Biochemist: Which surface of the cold shock-like protein CspA does this nanobody cover? I number each chain sequentially, without an antibody scheme.

Target: MEFGNIKWFSTEKGYGFIKPEAKGSDVFVHISTLERSGIRPDSLKGENKEKGIKGERVSYELREERGKNGEERKSAINLKLLEG

Starting binder: QVQLQESGGGLVQAGGSLRLSCAASGSEFLVFFKGWYRQAPGKQRELVAAITLFFYQFYANSVKGRFTISRDNAANTVYLQMNSLKPEDTAVYYCNVVDFYDDEDFEDYWGQGTQVTVSS

Structure prediction before any mutation:
Amino acid sequence: MEFGNIKWFSTEKGYGFIKPEAKGSDVFVHISTLERSGIRPDSLKGENKEKGIKGERVSYELREERGKNGEERKSAINLKLLEG
Amino acid sequence: QVQLQESGGGLVQAGGSLRLSCAASGSEFLVFFKGWYRQAPGKQRELVAAITLFFYQFYANSVKGRFTISRDNAANTVYLQMNSLKPEDTAVYYCNVVDFYDDEDFEDYWGQGTQVTVSS
Repeated sequence: MEFGNIKWFSTEKGYGFIKPEAKGSDVFVHISTLERSGIRPDSLKGENKEKGIKGERVSYELREERGKNGEERKSAINLKLLEG
Repeated sequence: QVQLQESGGGLVQAGGSLRLSCAASGSEFLVFFKGWYRQAPGKQRELVAAITLFFYQFYANSVKGRFTISRDNAANTVYLQMNSLKPEDTAVYYCNVVDFYDDEDFEDYWGQGTQVTVSS
């Protein structure tokens, strides 16, 4: 189980990214994951660096995929909004 | 170097069916596929249906129960089965592929689209 903050999410694009707590690349999140997790996409505001706001705190399961050149892609499933 | 090919559009009477296909000549297409979108004249492009490598599905409310997305990994193809078509489904349908090679860099690829016209 991993933790992070929503960096941004676009309802128009149908995806966004999570900034993980652990060091590493951003984690992709698809609108289907939000729907499956019971999270309304329009409830995600994301970070606002000008106001010093971190995005919504989440827990998730990490999935890795191999890309064209053998490079790792990170995606999130089983997302939960955390309070606090 | 993803080369997208949408196909299967056409003219159909209301209540009819069409099956759209989205395929690419690259072997990694299904890793990058993000969804089917449509754009009607004078409207913004909207996400219609999606399926991920984890087989999570998404459908816009306007198409639930009528459209079915599926994938054939062996054929490197994603399908959109459209049943009970209505005139408001008239649009150009696009598949979208996103390559996020770097952590924070990504590129969208769109095909030319396939026209779906539903007459009443």

Structural biologist: It covers the target's aromatic face of Trp8, Tyr15, Phe17, Phe28 and His30, the helix from Ile31 to Arg36, and a charged stretch around Arg73. The structures are modeled, so every binding effect is a prediction rather than a measurement.

Biochemist: Up, down, or flat: binding after mutating the binder with Phe32→Leu + Tyr101→Pro?

Structural biologist: Down, as predicted against the start, which remains the incumbent. Phe32 in CDR1 lies against target Arg73, and Tyr101 in CDR3 grazes target Glu71. The mutant cannot be placed reliably, so I can only infer that losing a ring beside arginine, or stiffening CDR3, is costly.

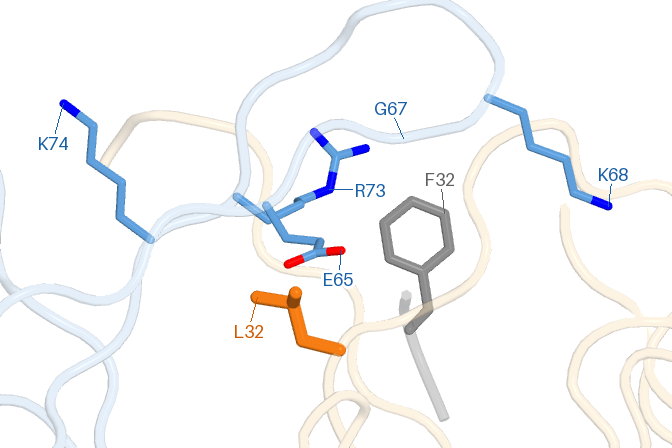
Phe32→Leu near target Glu65 and Arg73, with the old side chain gray, the new one orange and target residues blue. Throughout, dashed lines are the polar contacts of just the one model drawn; some don't hold up in repeat predictions, and the text doesn't count them.

Biochemist: Is Phe33→Val + Leu53→Ser + Phe106→Pro an upgrade or a downgrade?

Structural biologist: A predicted upgrade, and the new incumbent. Val33 in CDR1 meets target Phe28 and His30, where phenylalanine made no lasting contact, while binder Lys34 lets go of both. Ser53 in CDR2 hydrogen-bonds to target Glu65, which leucine only brushed. Pro106 in CDR3 keeps target Tyr15 but gives up Trp8 and Phe17. The new contacts may outweigh those losses, though no mutation is isolated.

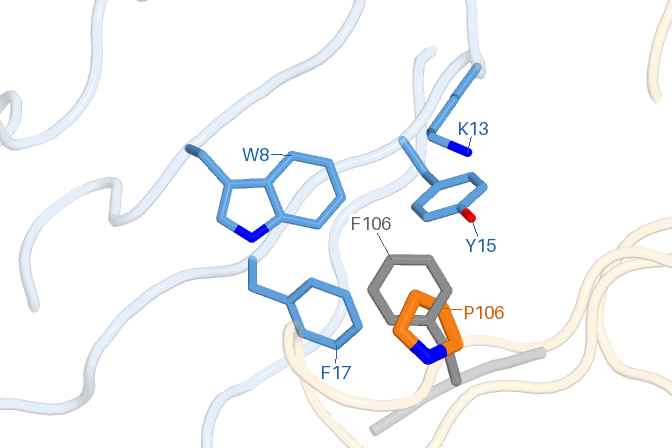
Phe106→Pro beside target Trp8, Tyr15 and Phe17.

Biochemist: Does Phe54→Gln + Tyr56→Trp + Asp108→Arg make the binder stick better?

Structural biologist: No, predicted binding is far worse, with no dependable docking. In the incumbent, both CDR2 rings cover target Ile77, and Asp108 in CDR3 pairs with target Lys13. Glutamine is more polar, tryptophan bulkier, and arginine puts like charges together; any could contribute.

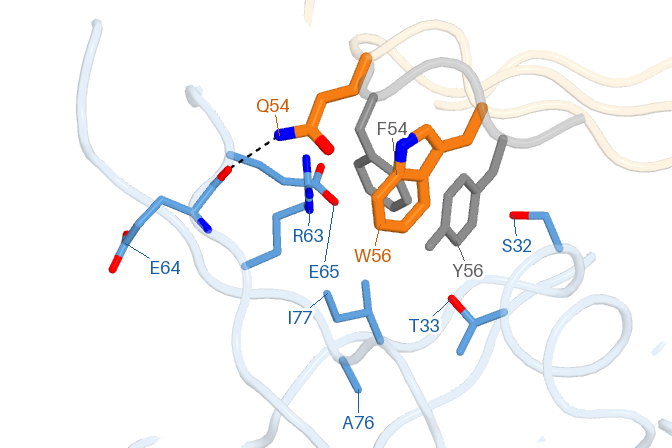
Phe54→Gln and Tyr56→Trp near target Thr33, Arg63 and Ile77.

Biochemist: Which way does binding go after Thr52→Pro + Phe54→Ile + Asp102→Ala?

Structural biologist: Down, in the prediction. Pro52 still touches target His30, and Ala102 in CDR3 gains a backbone hydrogen bond with target Glu72. But Ile54 keeps only target Arg63 and loses Ile77, suggesting that the ring's reach matters.

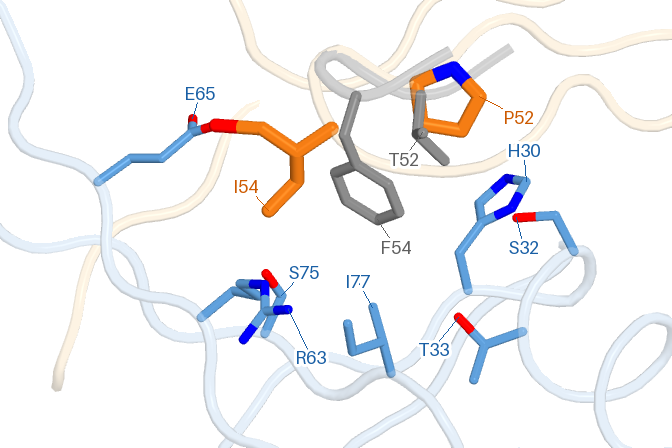
Thr52→Pro and Phe54→Ile near target His30, Arg63 and Ile77.

Biochemist: Upgrade or downgrade for Phe100→Tyr + Asp108→Glu?

Structural biologist: A computed upgrade, so both are carried forward. The CDR3 ring at 100 stays against target Phe28 and Arg73, trades Phe17 and Lys74 for Ser75, and now hydrogen-bonds to Glu65, as its added hydroxyl allows. Glu108 preserves aspartate's bonds to target Lys13 and Tyr15. The hydroxyl is the likelier cause, but that is inference.

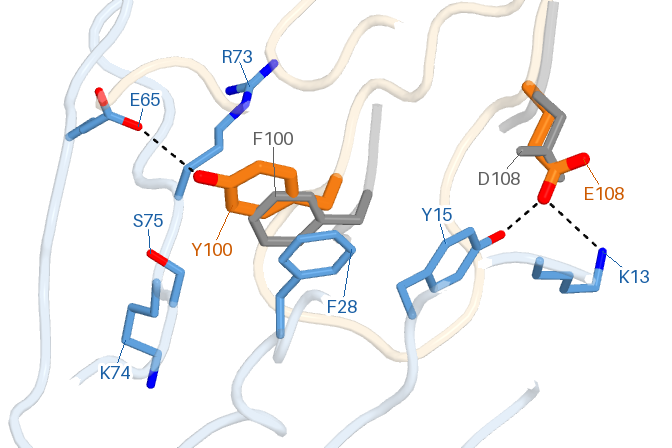
Phe100→Tyr and Asp108→Glu with target Lys13, Tyr15, Phe28, Glu65 and Arg73.

Biochemist: Does Glu104→Lys + Glu108→Asp improve binding?

Structural biologist: No, predicted binding stays roughly level, and the incumbent stands. Lys104 in CDR3 loses a salt bridge to target Lys7 but also ends a like-charge encounter with Asp26, which may cancel out. Either acid at 108 bonds to target Lys13 and Tyr15.

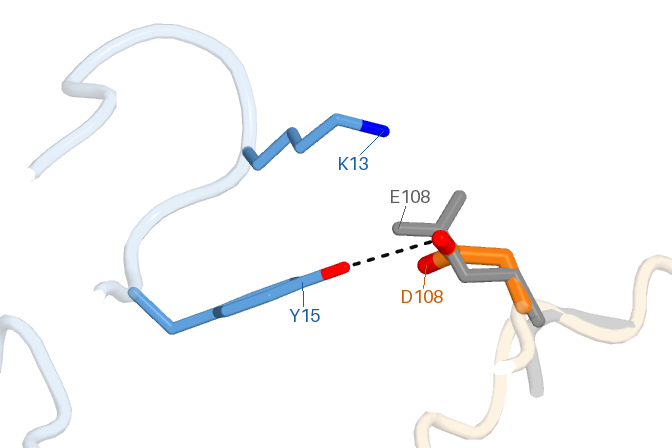
Glu108→Asp beside target Lys13 and Tyr15.

Biochemist: Up, down, or flat after Tyr100→Ser + Pro106→Arg + Glu108→Asp?

Structural biologist: Sharply down, the modeling says, and it finds no trustworthy arrangement. Serine is probably too small to span target Phe28, Arg73 and Glu65 as Tyr100 does. Arginine replaces a compact proline against target Tyr15 and Phe17. Asp108 has appeared tolerable, so I suspect the other two.

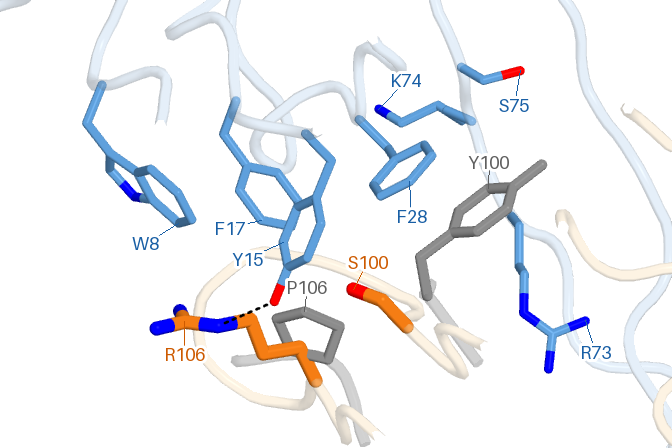
Tyr100→Ser and Pro106→Arg near target Tyr15, Phe17, Phe28 and Arg73.

Biochemist: How does Phe29→Leu + Glu104→Trp + Pro106→Glu compare with the incumbent?

Structural biologist: It is a predicted downgrade. Position 29 in CDR1 stays off the target, and Trp104 loses the bridge to target Lys7. Glu106 keeps target Tyr15 and Phe17, even hydrogen-bonding to the tyrosine. Contacts explain little here; perhaps burying a charge or losing proline's rigidity hurts.

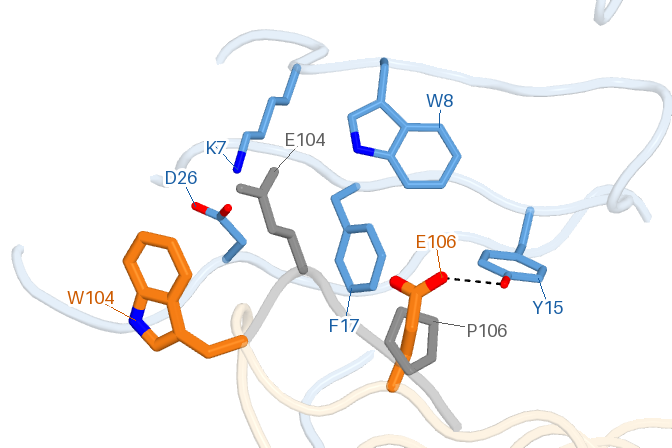
Glu104→Trp and Pro106→Glu near target Lys7, Tyr15, Phe17 and Asp26.

Biochemist: Does Lys34→Ala + Asp102→Val make it hold more tightly?

Structural biologist: Yes, predicted binding improves, making this the incumbent. Neither residue at 34 in CDR1 has a steady contact. Asp102 touched only target Ser25; Val102 adds Glu72, Arg73 and Lys74, with a backbone hydrogen bond to Glu72. Alanine made that bond too, so a small uncharged residue may let CDR3 settle here, although Ala34 could also help.

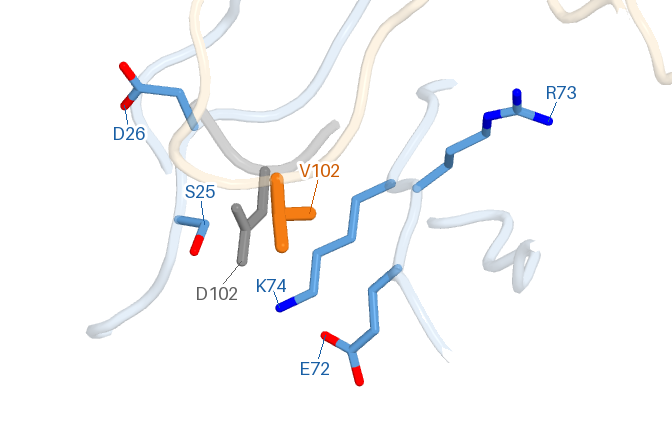
Asp102→Val with target Ser25, Glu72, Arg73 and Lys74.

Biochemist: Where does binding go after Phe58→Leu + Tyr101→Ile + Pro106→Tyr?

Structural biologist: Far down in the prediction, with the binder's position uncertain. The mutations remove a CDR2 ring from target Ile31 and Ser32, remove Tyr101's hydrogen bond to target Arg73, and add bulk beside target Tyr15 and Phe17. I cannot separate their effects.

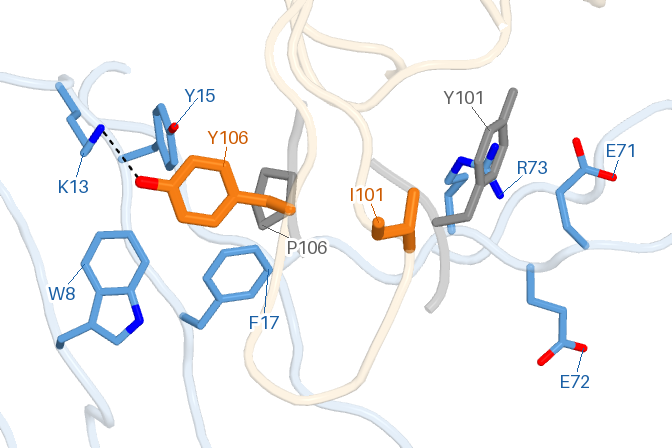
Tyr101→Ile and Pro106→Tyr near target Tyr15, Phe17, Glu71 and Arg73.

Biochemist: Is Gln57→Ser + Pro106→Phe an upgrade or a downgrade?

Structural biologist: A large predicted downgrade. Position 57 in CDR2 skims target Ser32 and Glu35 either way, and Phe106 touches the same rings as proline. Elsewhere, binder Val98 leaves target Tyr15, and binder Tyr100 and Tyr101 lose hydrogen bonds to target Arg73. Proline may therefore be holding CDR3 in shape.

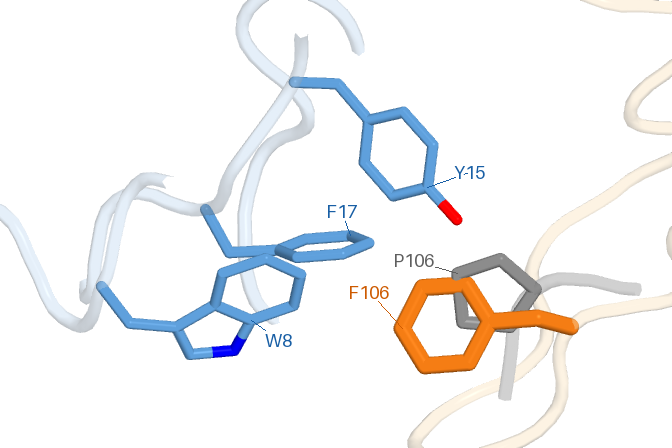
Pro106→Phe beside target Trp8, Tyr15 and Phe17.

Biochemist: Does Gln57→Thr + Phe58→Tyr + Tyr101→Ile strengthen binding?

Structural biologist: Yes, in the prediction, and it becomes the incumbent. Thr57 remains peripheral, while Tyr58 extends along the target helix to Glu35. Ile101 keeps target Glu71 and Arg73 without the hydrogen bond, so tyrosine seems dispensable there. In CDR1, binder Leu30 and Phe32 lose contacts, but binder Glu28 engages target Gly67 and Lys68 and forms a salt bridge with Arg73. That shift may explain part of the gain.

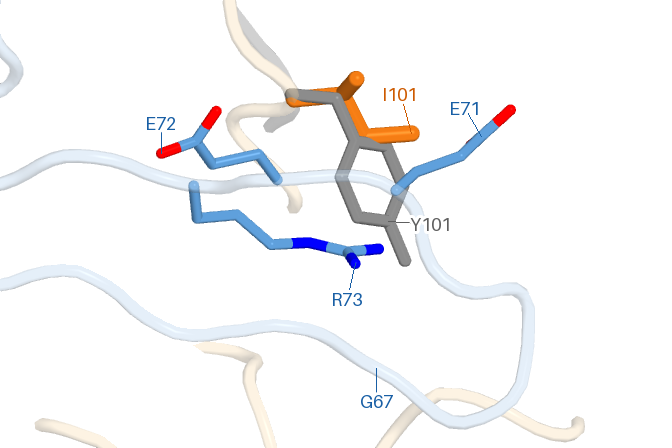
Tyr101→Ile beside target Glu71 and Arg73.

Biochemist: Up, down, or flat with Ala50→Lys + Tyr56→Phe + Ile101→Trp?

Structural biologist: Steeply down, as computed. Lys50 in CDR2 adds contact with target His30 and a hydrogen bond to the Lys13 backbone. Phe56 keeps target Arg36 and Ile77, and Trp101 keeps Glu71 and Arg73. Yet binder Glu28 loses its hold, possibly because the bulkier residues displace CDR1.

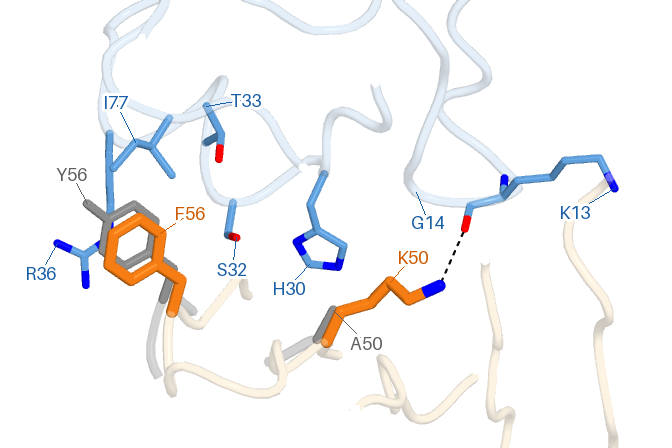
Ala50→Lys and Tyr56→Phe near target Lys13, His30, Arg36 and Ile77.

Biochemist: Would you call Ile51→Val + Asp103→Asn an upgrade or a downgrade?

Structural biologist: Neither; it is a predicted sideways move, and the incumbent stays. Val51 in CDR2 drops a faint contact with target His30, Asn103 in CDR3 loses the hydrogen bond to target Ser25, and framework Leu47 leaves target Ile31. These contacts apparently contribute little.

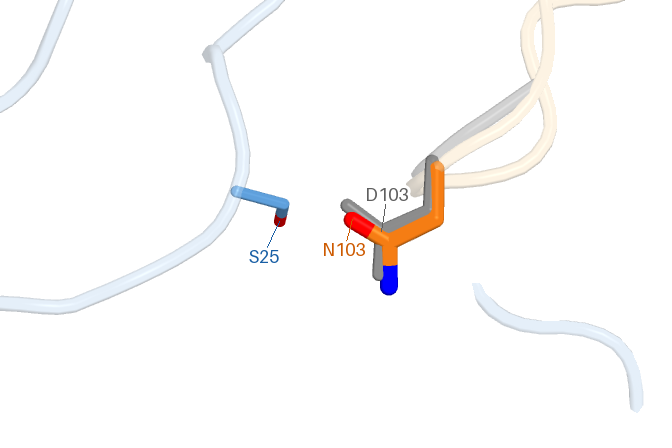
Asp103→Asn beside target Ser25.

Biochemist: Does Tyr100→Leu + Val102→Tyr + Glu108→Arg help it stick?

Structural biologist: No, predicted binding is much worse. Leu100 keeps target Arg73 but loses Phe28 and Glu65. Tyr102 forfeits the backbone bond with target Glu72, perhaps through its size. Arg108 finds a salt bridge with target Glu12 but gives up the bonds to Lys13 and Tyr15. All three plausibly cost something.

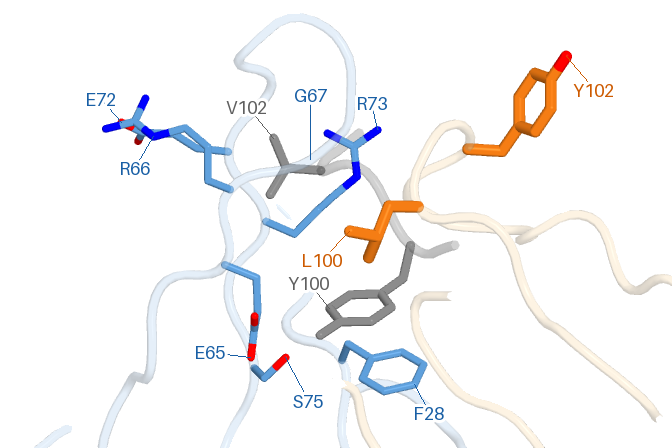
Tyr100→Leu and Val102→Tyr near target Phe28, Glu65, Glu72 and Arg73.

Biochemist: Which way does Glu28→Trp + Ile51→Lys + Ser53→Lys move binding?

Structural biologist: Far down, by prediction. Binder Glu28 hydrogen-bonds into the target's Lys68–Asn69 loop and pairs with Arg73; tryptophan keeps none of this. Lys51 makes no stable contact. Lys53 forms a salt bridge with target Glu65, which seemingly cannot compensate.

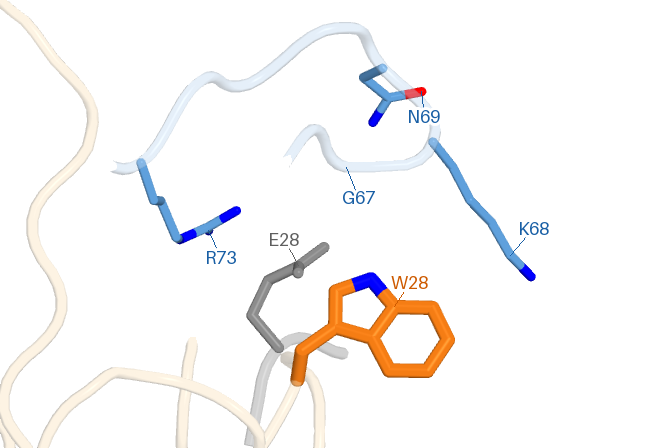
Glu28→Trp near target Gly67, Lys68, Asn69 and Arg73.

Biochemist: Which design is best overall?

Structural biologist: The incumbent, carrying Phe33→Val + Lys34→Ala + Leu53→Ser + Gln57→Thr + Phe58→Tyr + Phe100→Tyr + Tyr101→Ile + Asp102→Val + Phe106→Pro + Asp108→Glu. It is predicted to bind far better than the start, with a confidently modeled interface.

Final binder: QVQLQESGGGLVQAGGSLRLSCAASGSEFLVFVAGWYRQAPGKQRELVAAITSFFYTYYANSVKGRFTISRDNAANTVYLQMNSLKPEDTAVYYCNVVDYIVDEDPEEYWGQGTQVTVSS

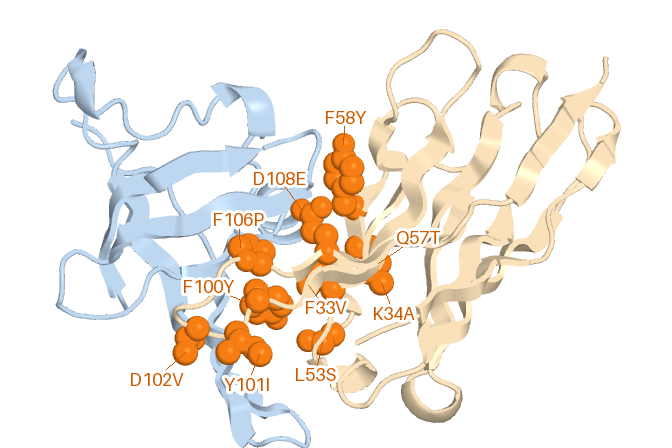
The final complex, with the target pale blue, the binder pale orange and side chains that differ from the start as orange spheres.

Biochemist: So what does this target want from a binder?

Structural biologist: The predictions favor acids facing its basic residues: binder Glu28 and Asp99 at target Arg73, and either acid at 108 for Lys13. On the aromatic face, they favor compact Val33 and Pro106, with Tyr100 linking target Phe28, Arg73 and Glu65. Binder Ser53 also bonds to that glutamate, while Ile101 and a small, uncharged residue at 102 suit the target's Glu71–Lys74 stretch. Rings at binder positions 54, 56 and 58 cover target Ile77 and the helix.

They disfavor arginine at 108, replacing Pro106, and removing the ring at 54 or 100. Designs with tryptophan at 28 or 101, or tyrosine at 102, also fare badly in the models. Since mutations always come in groups, these preferences are inferences.